Biochemist: Our target is a thioredoxin domain-containing protein from Rhodocyclales: MSLRPNVSNAEESPLSEEFLVICLCAEWCGICRDYRAGFDGLASQFPDTRFCWVDIEDQADDLGEVDVENFPTMLIRRHQLVLFFGAILPHQSHLRMLIEAFREQTPAESLAYANSNPERRGWQENQELCRLGMIK

The starting design is a 72-residue minibinder: SVEERFERVFEGATEEQRELIREIVSLARRRKAGEISAVEMVELIQDLMIHLAPLGPEAYDVLVEYIERLLQ

Folding the sequences together gives this model.
Amino acid sequence: MSLRPNVSNAEESPLSEEFLVICLCAEWCGICRDYRAGFDGLASQFPDTRFCWVDIEDQADDLGEVDVENFPTMLIRRHQLVLFFGAILPHQSHLRMLIEAFREQTPAESLAYANSNPERRGWQENQELCRLGMIK
Amino acid sequence: SVEERFERVFEGATEEQRELIREIVSLARRRKAGEISAVEMVELIQDLMIHLAPLGPEAYDVLVEYIERLLQ
Repeated sequence: MSLRPNVSNAEESPLSEEFLVICLCAEWCGICRDYRAGFDGLASQFPDTRFCWVDIEDQADDLGEVDVENFPTMLIRRHQLVLFFGAILPHQSHLRMLIEAFREQTPAESLAYANSNPERRGWQENQELCRLGMIK
Repeated sequence: SVEERFERVFEGATEEQRELIREIVSLARRRKAGEISAVEMVELIQDLMIHLAPLGPEAYDVLVEYIERLLQ
């Protein structure tokens, strides 16, 4: 029988996807290639967080008009709330500190934060940012 | 120790860079005191750390490690 269960149940998936961290990069970018191993290495430290590497040229249709001018650019969501979208310093320790900071928020604090200014509210209305990294 | 590495790495910093470092350390202390949230601290620190790029890549790691020690 098939061993590719995409069927979600409480024992397999739900809690492991509370946070989504997406690195938006390009294969031709040397900083991106150097950064990849550190990014992937963080996954074991955050079992409730999904880490996803997106090459902007491979996923251009999904990005639509989202503009990524600097690398690495990070997208962080808690469920459907976009908590962060922007360029970050290319250091594993910086990303760890940022993820830990968002993990300290309660769900209510994350909701308030995501709507706390016009830029963050705009992220919640951007369908590409809200959909990126979802399994199709 | 992280304190010894901190002193060594930042020994050559300009006075302007030292002021930025003091501000970053002050933000970490305010976070430990509960005066600002962790997210507020990290966002403010990133803006300041961009200006410390001329000190090289080791400086980023040492400063973050120092901050993490302060927050323990």

How does it sit?

Structural biologist: Its third and fourth helices face the target. In helix 3, A38, V39 and V42 cover a hydrophobic patch formed by target M97, L98, A101, F102 and Y113, while E43, Q46 and I50 extend the interface. Helix 4 contributes Y60, D61, V64 and E68, and R31 in helix 2 forms a salt bridge with target E104. All structures and binding outcomes here are computed, not measured.

Biochemist: Call the best design so far the template. What happens with binder mutations A38->E, V42->E and I67->V?

Structural biologist: The mutant ranks far lower. A38 rested on target A101 and V42 on target M97 and L98, while I67 had no consistent partner. Now the binder cannot be placed reliably. Burying carboxylates is probably costly, but no single mutation can be blamed.

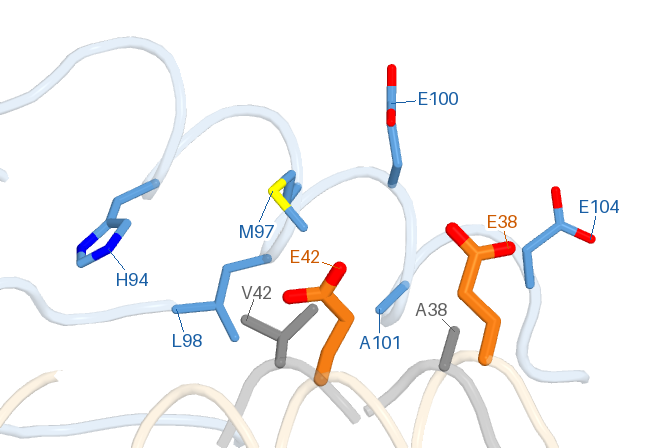
V42->E and A38->E near target M97, L98 and A101, with old side chains gray, new ones orange and target residues blue. Dashes in these pictures mark polar contacts in a single prediction; only those that persist from model to model count as bonds in the text.

Biochemist: And A38->I alone?

Structural biologist: It is a much poorer predicted binder. Isoleucine still meets target A101, but binder R31 loses its salt bridge to E104. Branching so close to the backbone may disturb how the helix sits.

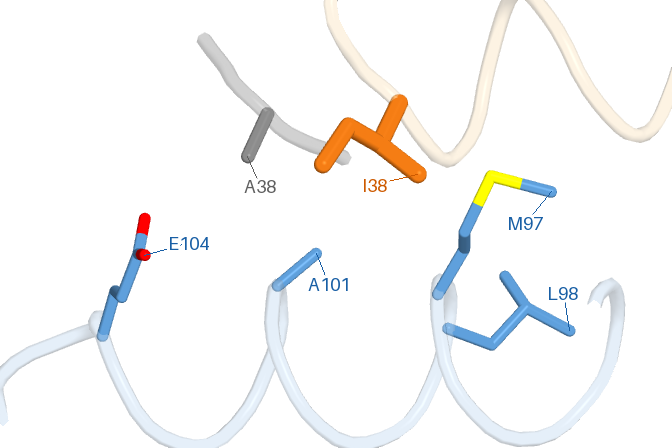
A38->I beside target A101 and E104.

Biochemist: What about E43->Y?

Structural biologist: It ranks about level, so the template stays. Glutamate's hydrogen bond to target Y113 gives way to ring packing against target F84, apparently an even trade.

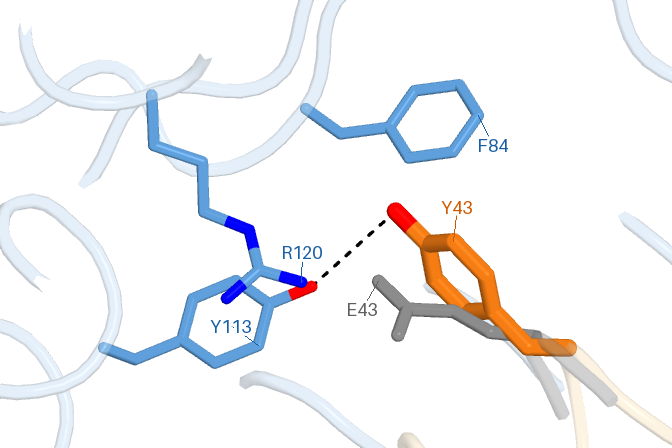
E43->Y with target F84, Y113 and R120.

Biochemist: And E43->L?

Structural biologist: That ranks higher and becomes the template. Leucine also exchanges the Y113 hydrogen bond for contact with target F84. A wholly nonpolar side chain may suit that ring better than one carrying a charge or hydroxyl.

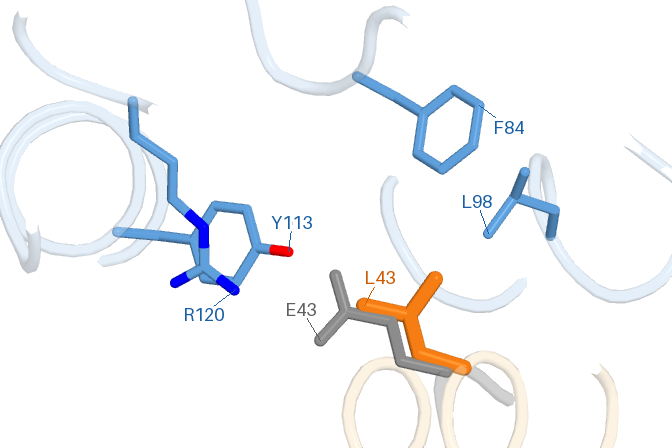
E43->L with target F84, L98 and Y113.

Biochemist: How does V39->S fare?

Structural biologist: It ranks far lower. Valine nestled among target A101, F102 and Y113, whereas serine only grazes A101. Binder D61 gains a hydrogen bond to target H91, and binder V64 leaves target M97. Serine seems too small and polar for this hollow.

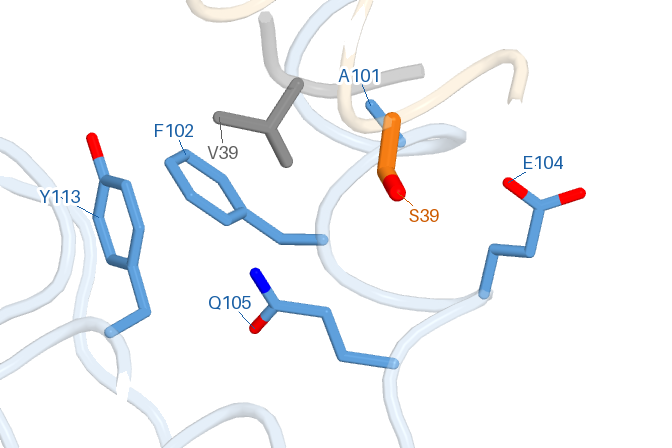
V39->S among target A101, F102 and Y113.

Biochemist: What does E68->P do in helix 4?

Structural biologist: The ranking hardly moves, and it isn't kept. Glutamate paired with target R96 but also lay near the negative E100, so losing both attraction and repulsion may cancel out. Proline has no lasting contact. Elsewhere, binder I50 leaves target L89, and Y60 replaces V64 against target S93.

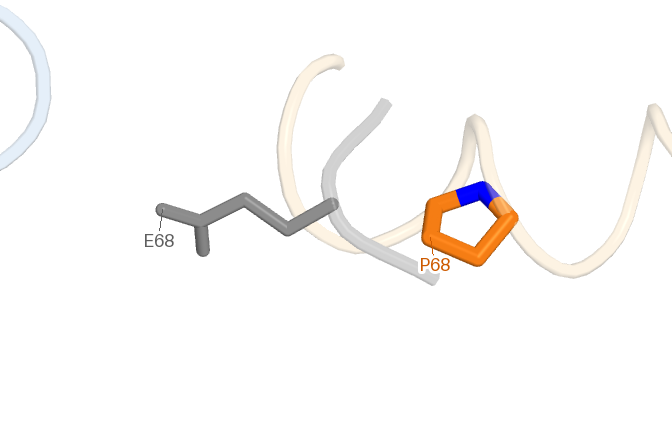
E68->P, with the old binder laid onto the new pose and no target residue near enough to draw.

Biochemist: And L43->F?

Structural biologist: It is a comparable predicted binder, so leucine stays. Phenylalanine keeps target F84 and also reaches L98, without evident benefit. Either hydrocarbon side chain seems to serve.

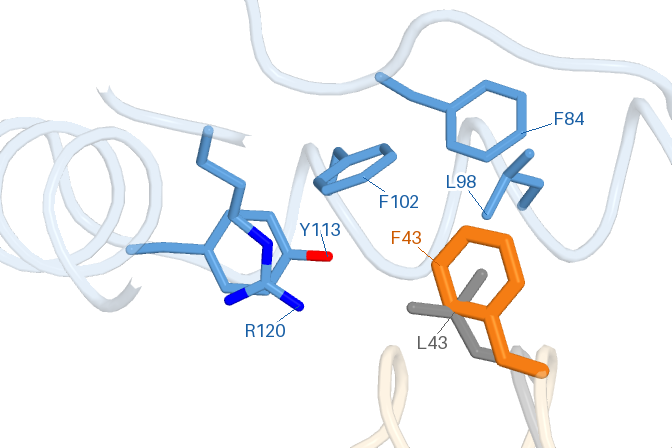
L43->F with target F84, L98 and F102.

Biochemist: What about Q46->L, I50->V and R69->F together?

Structural biologist: This mutant is a better predicted binder, and all three enter the template. Q46 lay against target I88, L89 and H94, hydrogen bonding to H94 and the L89 backbone. Leucine simply rests on H94. Position 50 keeps target L89, and 69 has no regular contact either way. Binder V39, V42 and M49 gain contacts with target Q105, A101 and H94, respectively. Helix 3 may settle more snugly, though the credit cannot be divided.

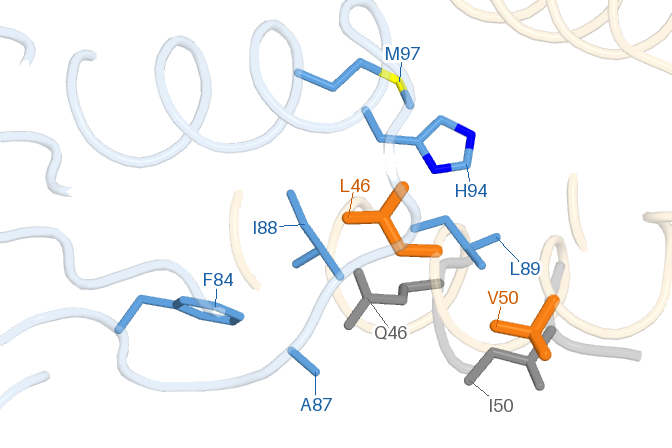
Q46->L and I50->V near target I88, L89 and H94.

Biochemist: And A38->L, L43->Q and L46->N?

Structural biologist: Together they rank far lower. Positions 38 and 43 still touch target A101 and F84. Asparagine keeps target H94, adds I88 and hydrogen bonds to the A87 and L89 backbone. However, binder R31 loses its salt bridge, V42 leaves A101, and M49 leaves H94. The new hydrogen bonds apparently cannot repay those losses.

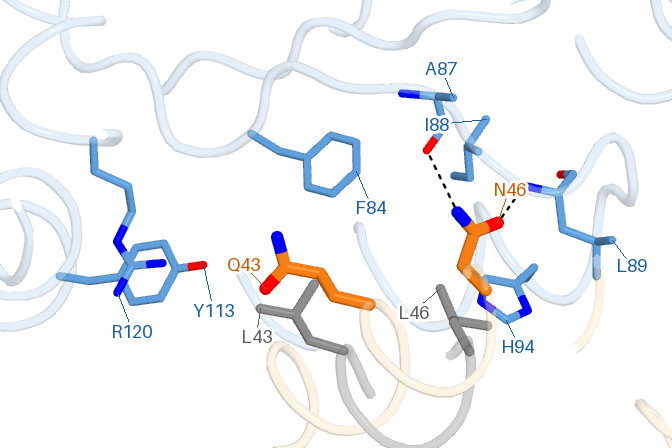
L46->N and L43->Q near target F84, A87, L89 and H94.

Biochemist: How about V39->T?

Structural biologist: It is a poorer predicted binder. Threonine retains target F102 and Y113 and now hydrogen bonds to Q105, but loses A101. Its valine-like shape may explain why it costs less than serine, while its hydroxyl still seems unwelcome.

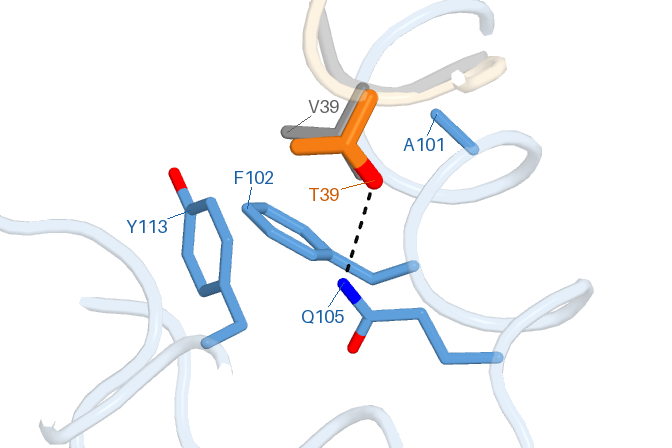
V39->T among target A101, F102, Q105 and Y113.

Biochemist: What comes of A38->Y, V39->M and V42->E?

Structural biologist: The mutant ranks far lower. These positions covered the target patch around A101, and now no dependable arrangement emerges. Crowding or buried charge could be responsible. It shares V42->E with the earlier mutant that could not be placed, which is suggestive but not proof.

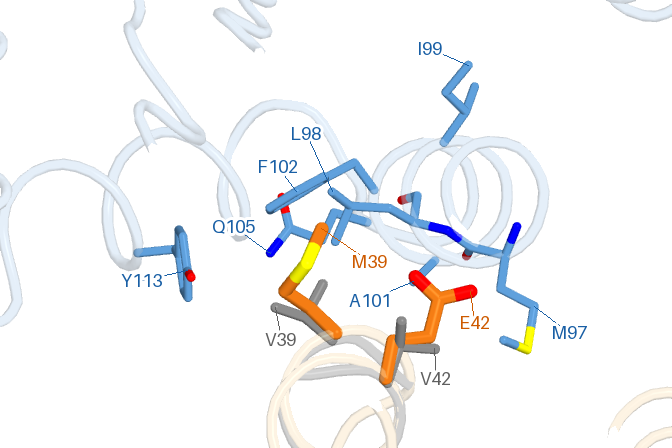
V39->M and V42->E laid onto the earlier design's pose, near target M97, L98, A101 and F102.

Biochemist: And V42->W by itself?

Structural biologist: That gives a much poorer predicted binder. Valine fitted against target M97, L98 and A101. Tryptophan reaches only M97, which binder E68 now also touches. The indole is probably too bulky for the site.

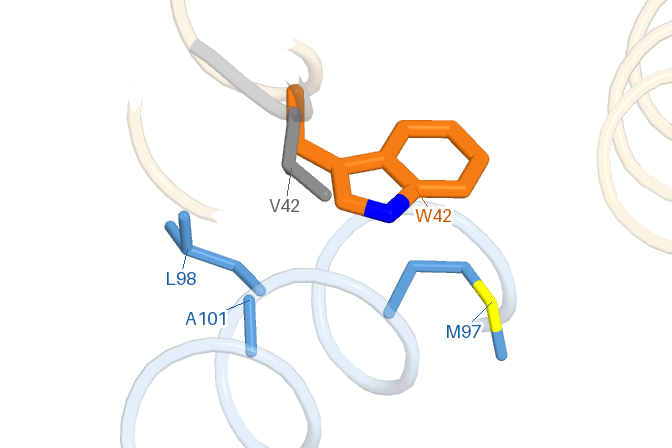
V42->W with target M97, L98 and A101.

Biochemist: What does A38->L do alone?

Structural biologist: It ranks about the same, so alanine stays. Leucine keeps target A101 and adds E104. Size alone therefore seems not to explain isoleucine's result, and the triple mutant containing A38->L more likely suffered from its other mutations or their combination.

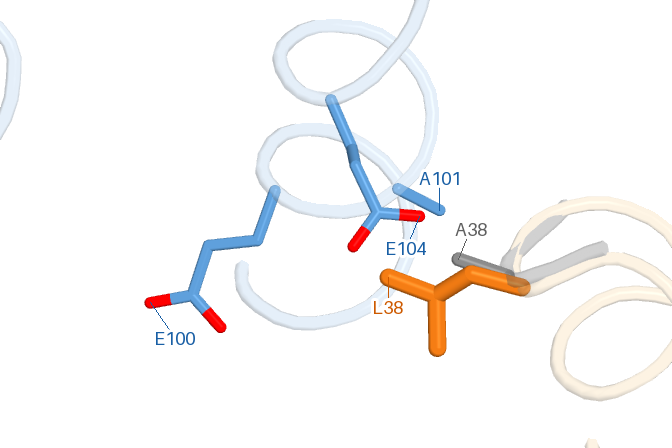
A38->L beside target E100, A101 and E104.

Biochemist: And R31->T in helix 2?

Structural biologist: It ranks lower. The salt bridge to target E104 disappears, and threonine finds no stable partner. Arginine's reach and positive charge both appear useful.

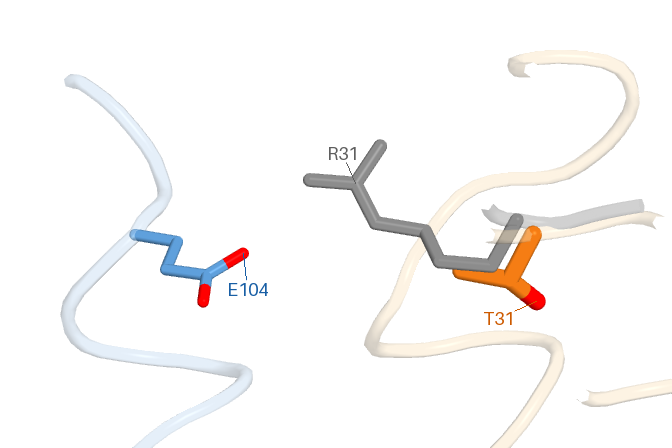
R31->T with target E104.

Biochemist: What about Y60->Q in helix 4?

Structural biologist: It ranks higher and becomes the template. Tyrosine lay against target L89, H91 and H94. Glutamine gives up L89, keeps H91 and hydrogen bonds to H94. A flexible amide may match these histidines better than a large ring.

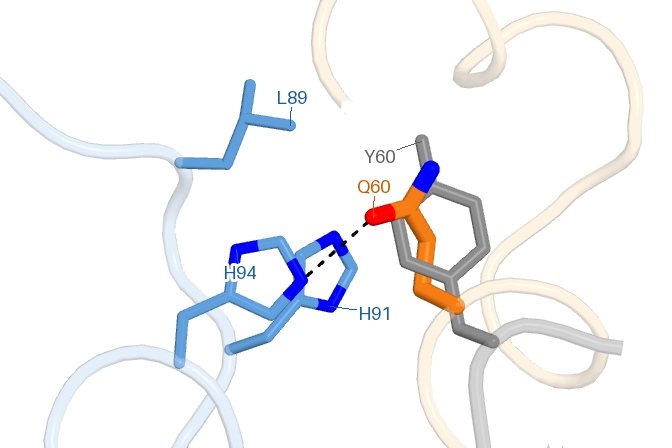
Y60->Q near target L89, H91 and H94.

Biochemist: How do V50->G, I67->V and E68->N fare?

Structural biologist: Predicted binding is essentially unchanged, and none is kept. Position 50 now only brushes target L89, 67 loses its faint touch on M97, and 68 leaves R96 and E100. Binder L46 gains target M97 and L98, which may compensate.

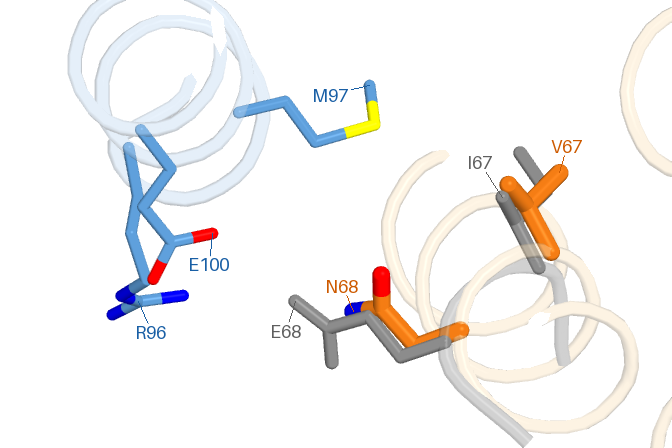
E68->N and I67->V near target R96, M97 and E100.

Biochemist: And D61->Q?

Structural biologist: It ranks alongside the template, which stays. Both side chains hydrogen bond to target S93, so the negative charge looks dispensable.

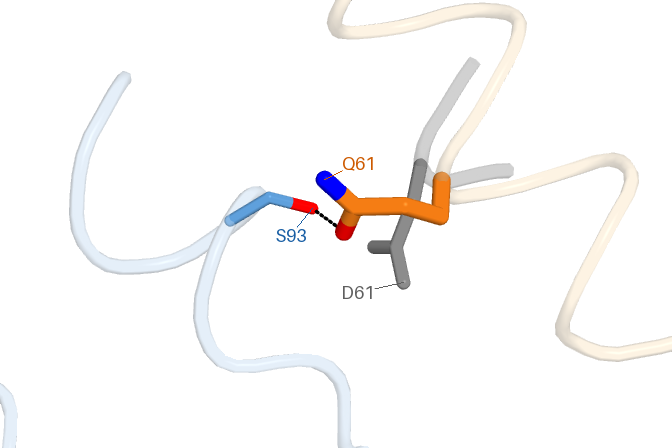
D61->Q with target S93.

Biochemist: What about V42->K?

Structural biologist: It is a far poorer predicted binder. Lysine keeps target M97 and A101, hydrogen bonds to the M97 backbone and forms a salt bridge with E100, but loses L98. Binder L46 and A53 gain contacts, while R31, A38 and V50 lose theirs. Accommodating the charge seems to disrupt more than it adds.

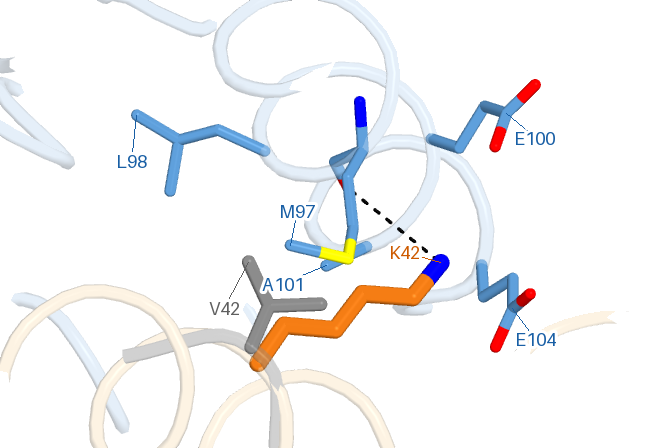
V42->K with target M97, L98, E100 and A101.

Biochemist: Which design comes out best overall?

Structural biologist: The one carrying E43->L, Q46->L, I50->V, Y60->Q and R69->F. It ranks far higher than the start, with a confidently predicted interface: SVEERFERVFEGATEEQRELIREIVSLARRRKAGEISAVEMVLLILDLMVHLAPLGPEAQDVLVEYIEFLLQ

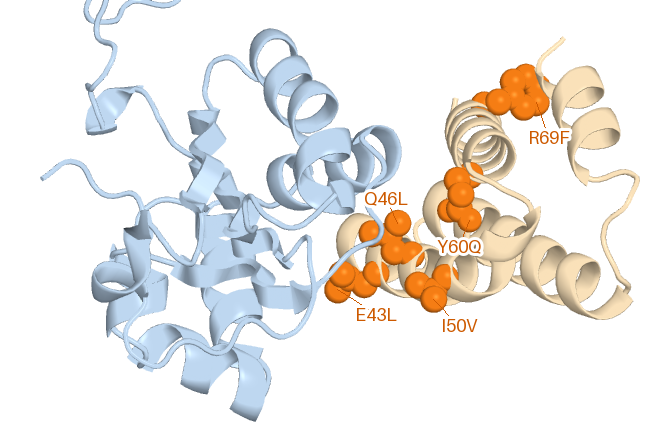
The final complex, with the target pale blue, the binder pale orange and side chains differing from the start as orange spheres.

Biochemist: So what does this target want from a binder?

Structural biologist: The predictions favor a closely fitting hydrophobic face on helix 3. Valines at binder positions 39 and 42 cover the target patch around L98, A101 and F102, with alanine or leucine at 38. Leucine or phenylalanine at 43 meets target F84. Leucine at 46 appears to suit target H94, though it arrived with other mutations. Around that core, the predictions favor arginine at 31 for target E104 and glutamine at 60 for the histidines. Binder positions 50, 61 and 68 look more forgiving. They disfavor polar side chains at 39, charge or great bulk at 42, isoleucine at 38, and giving up the R31 salt bridge.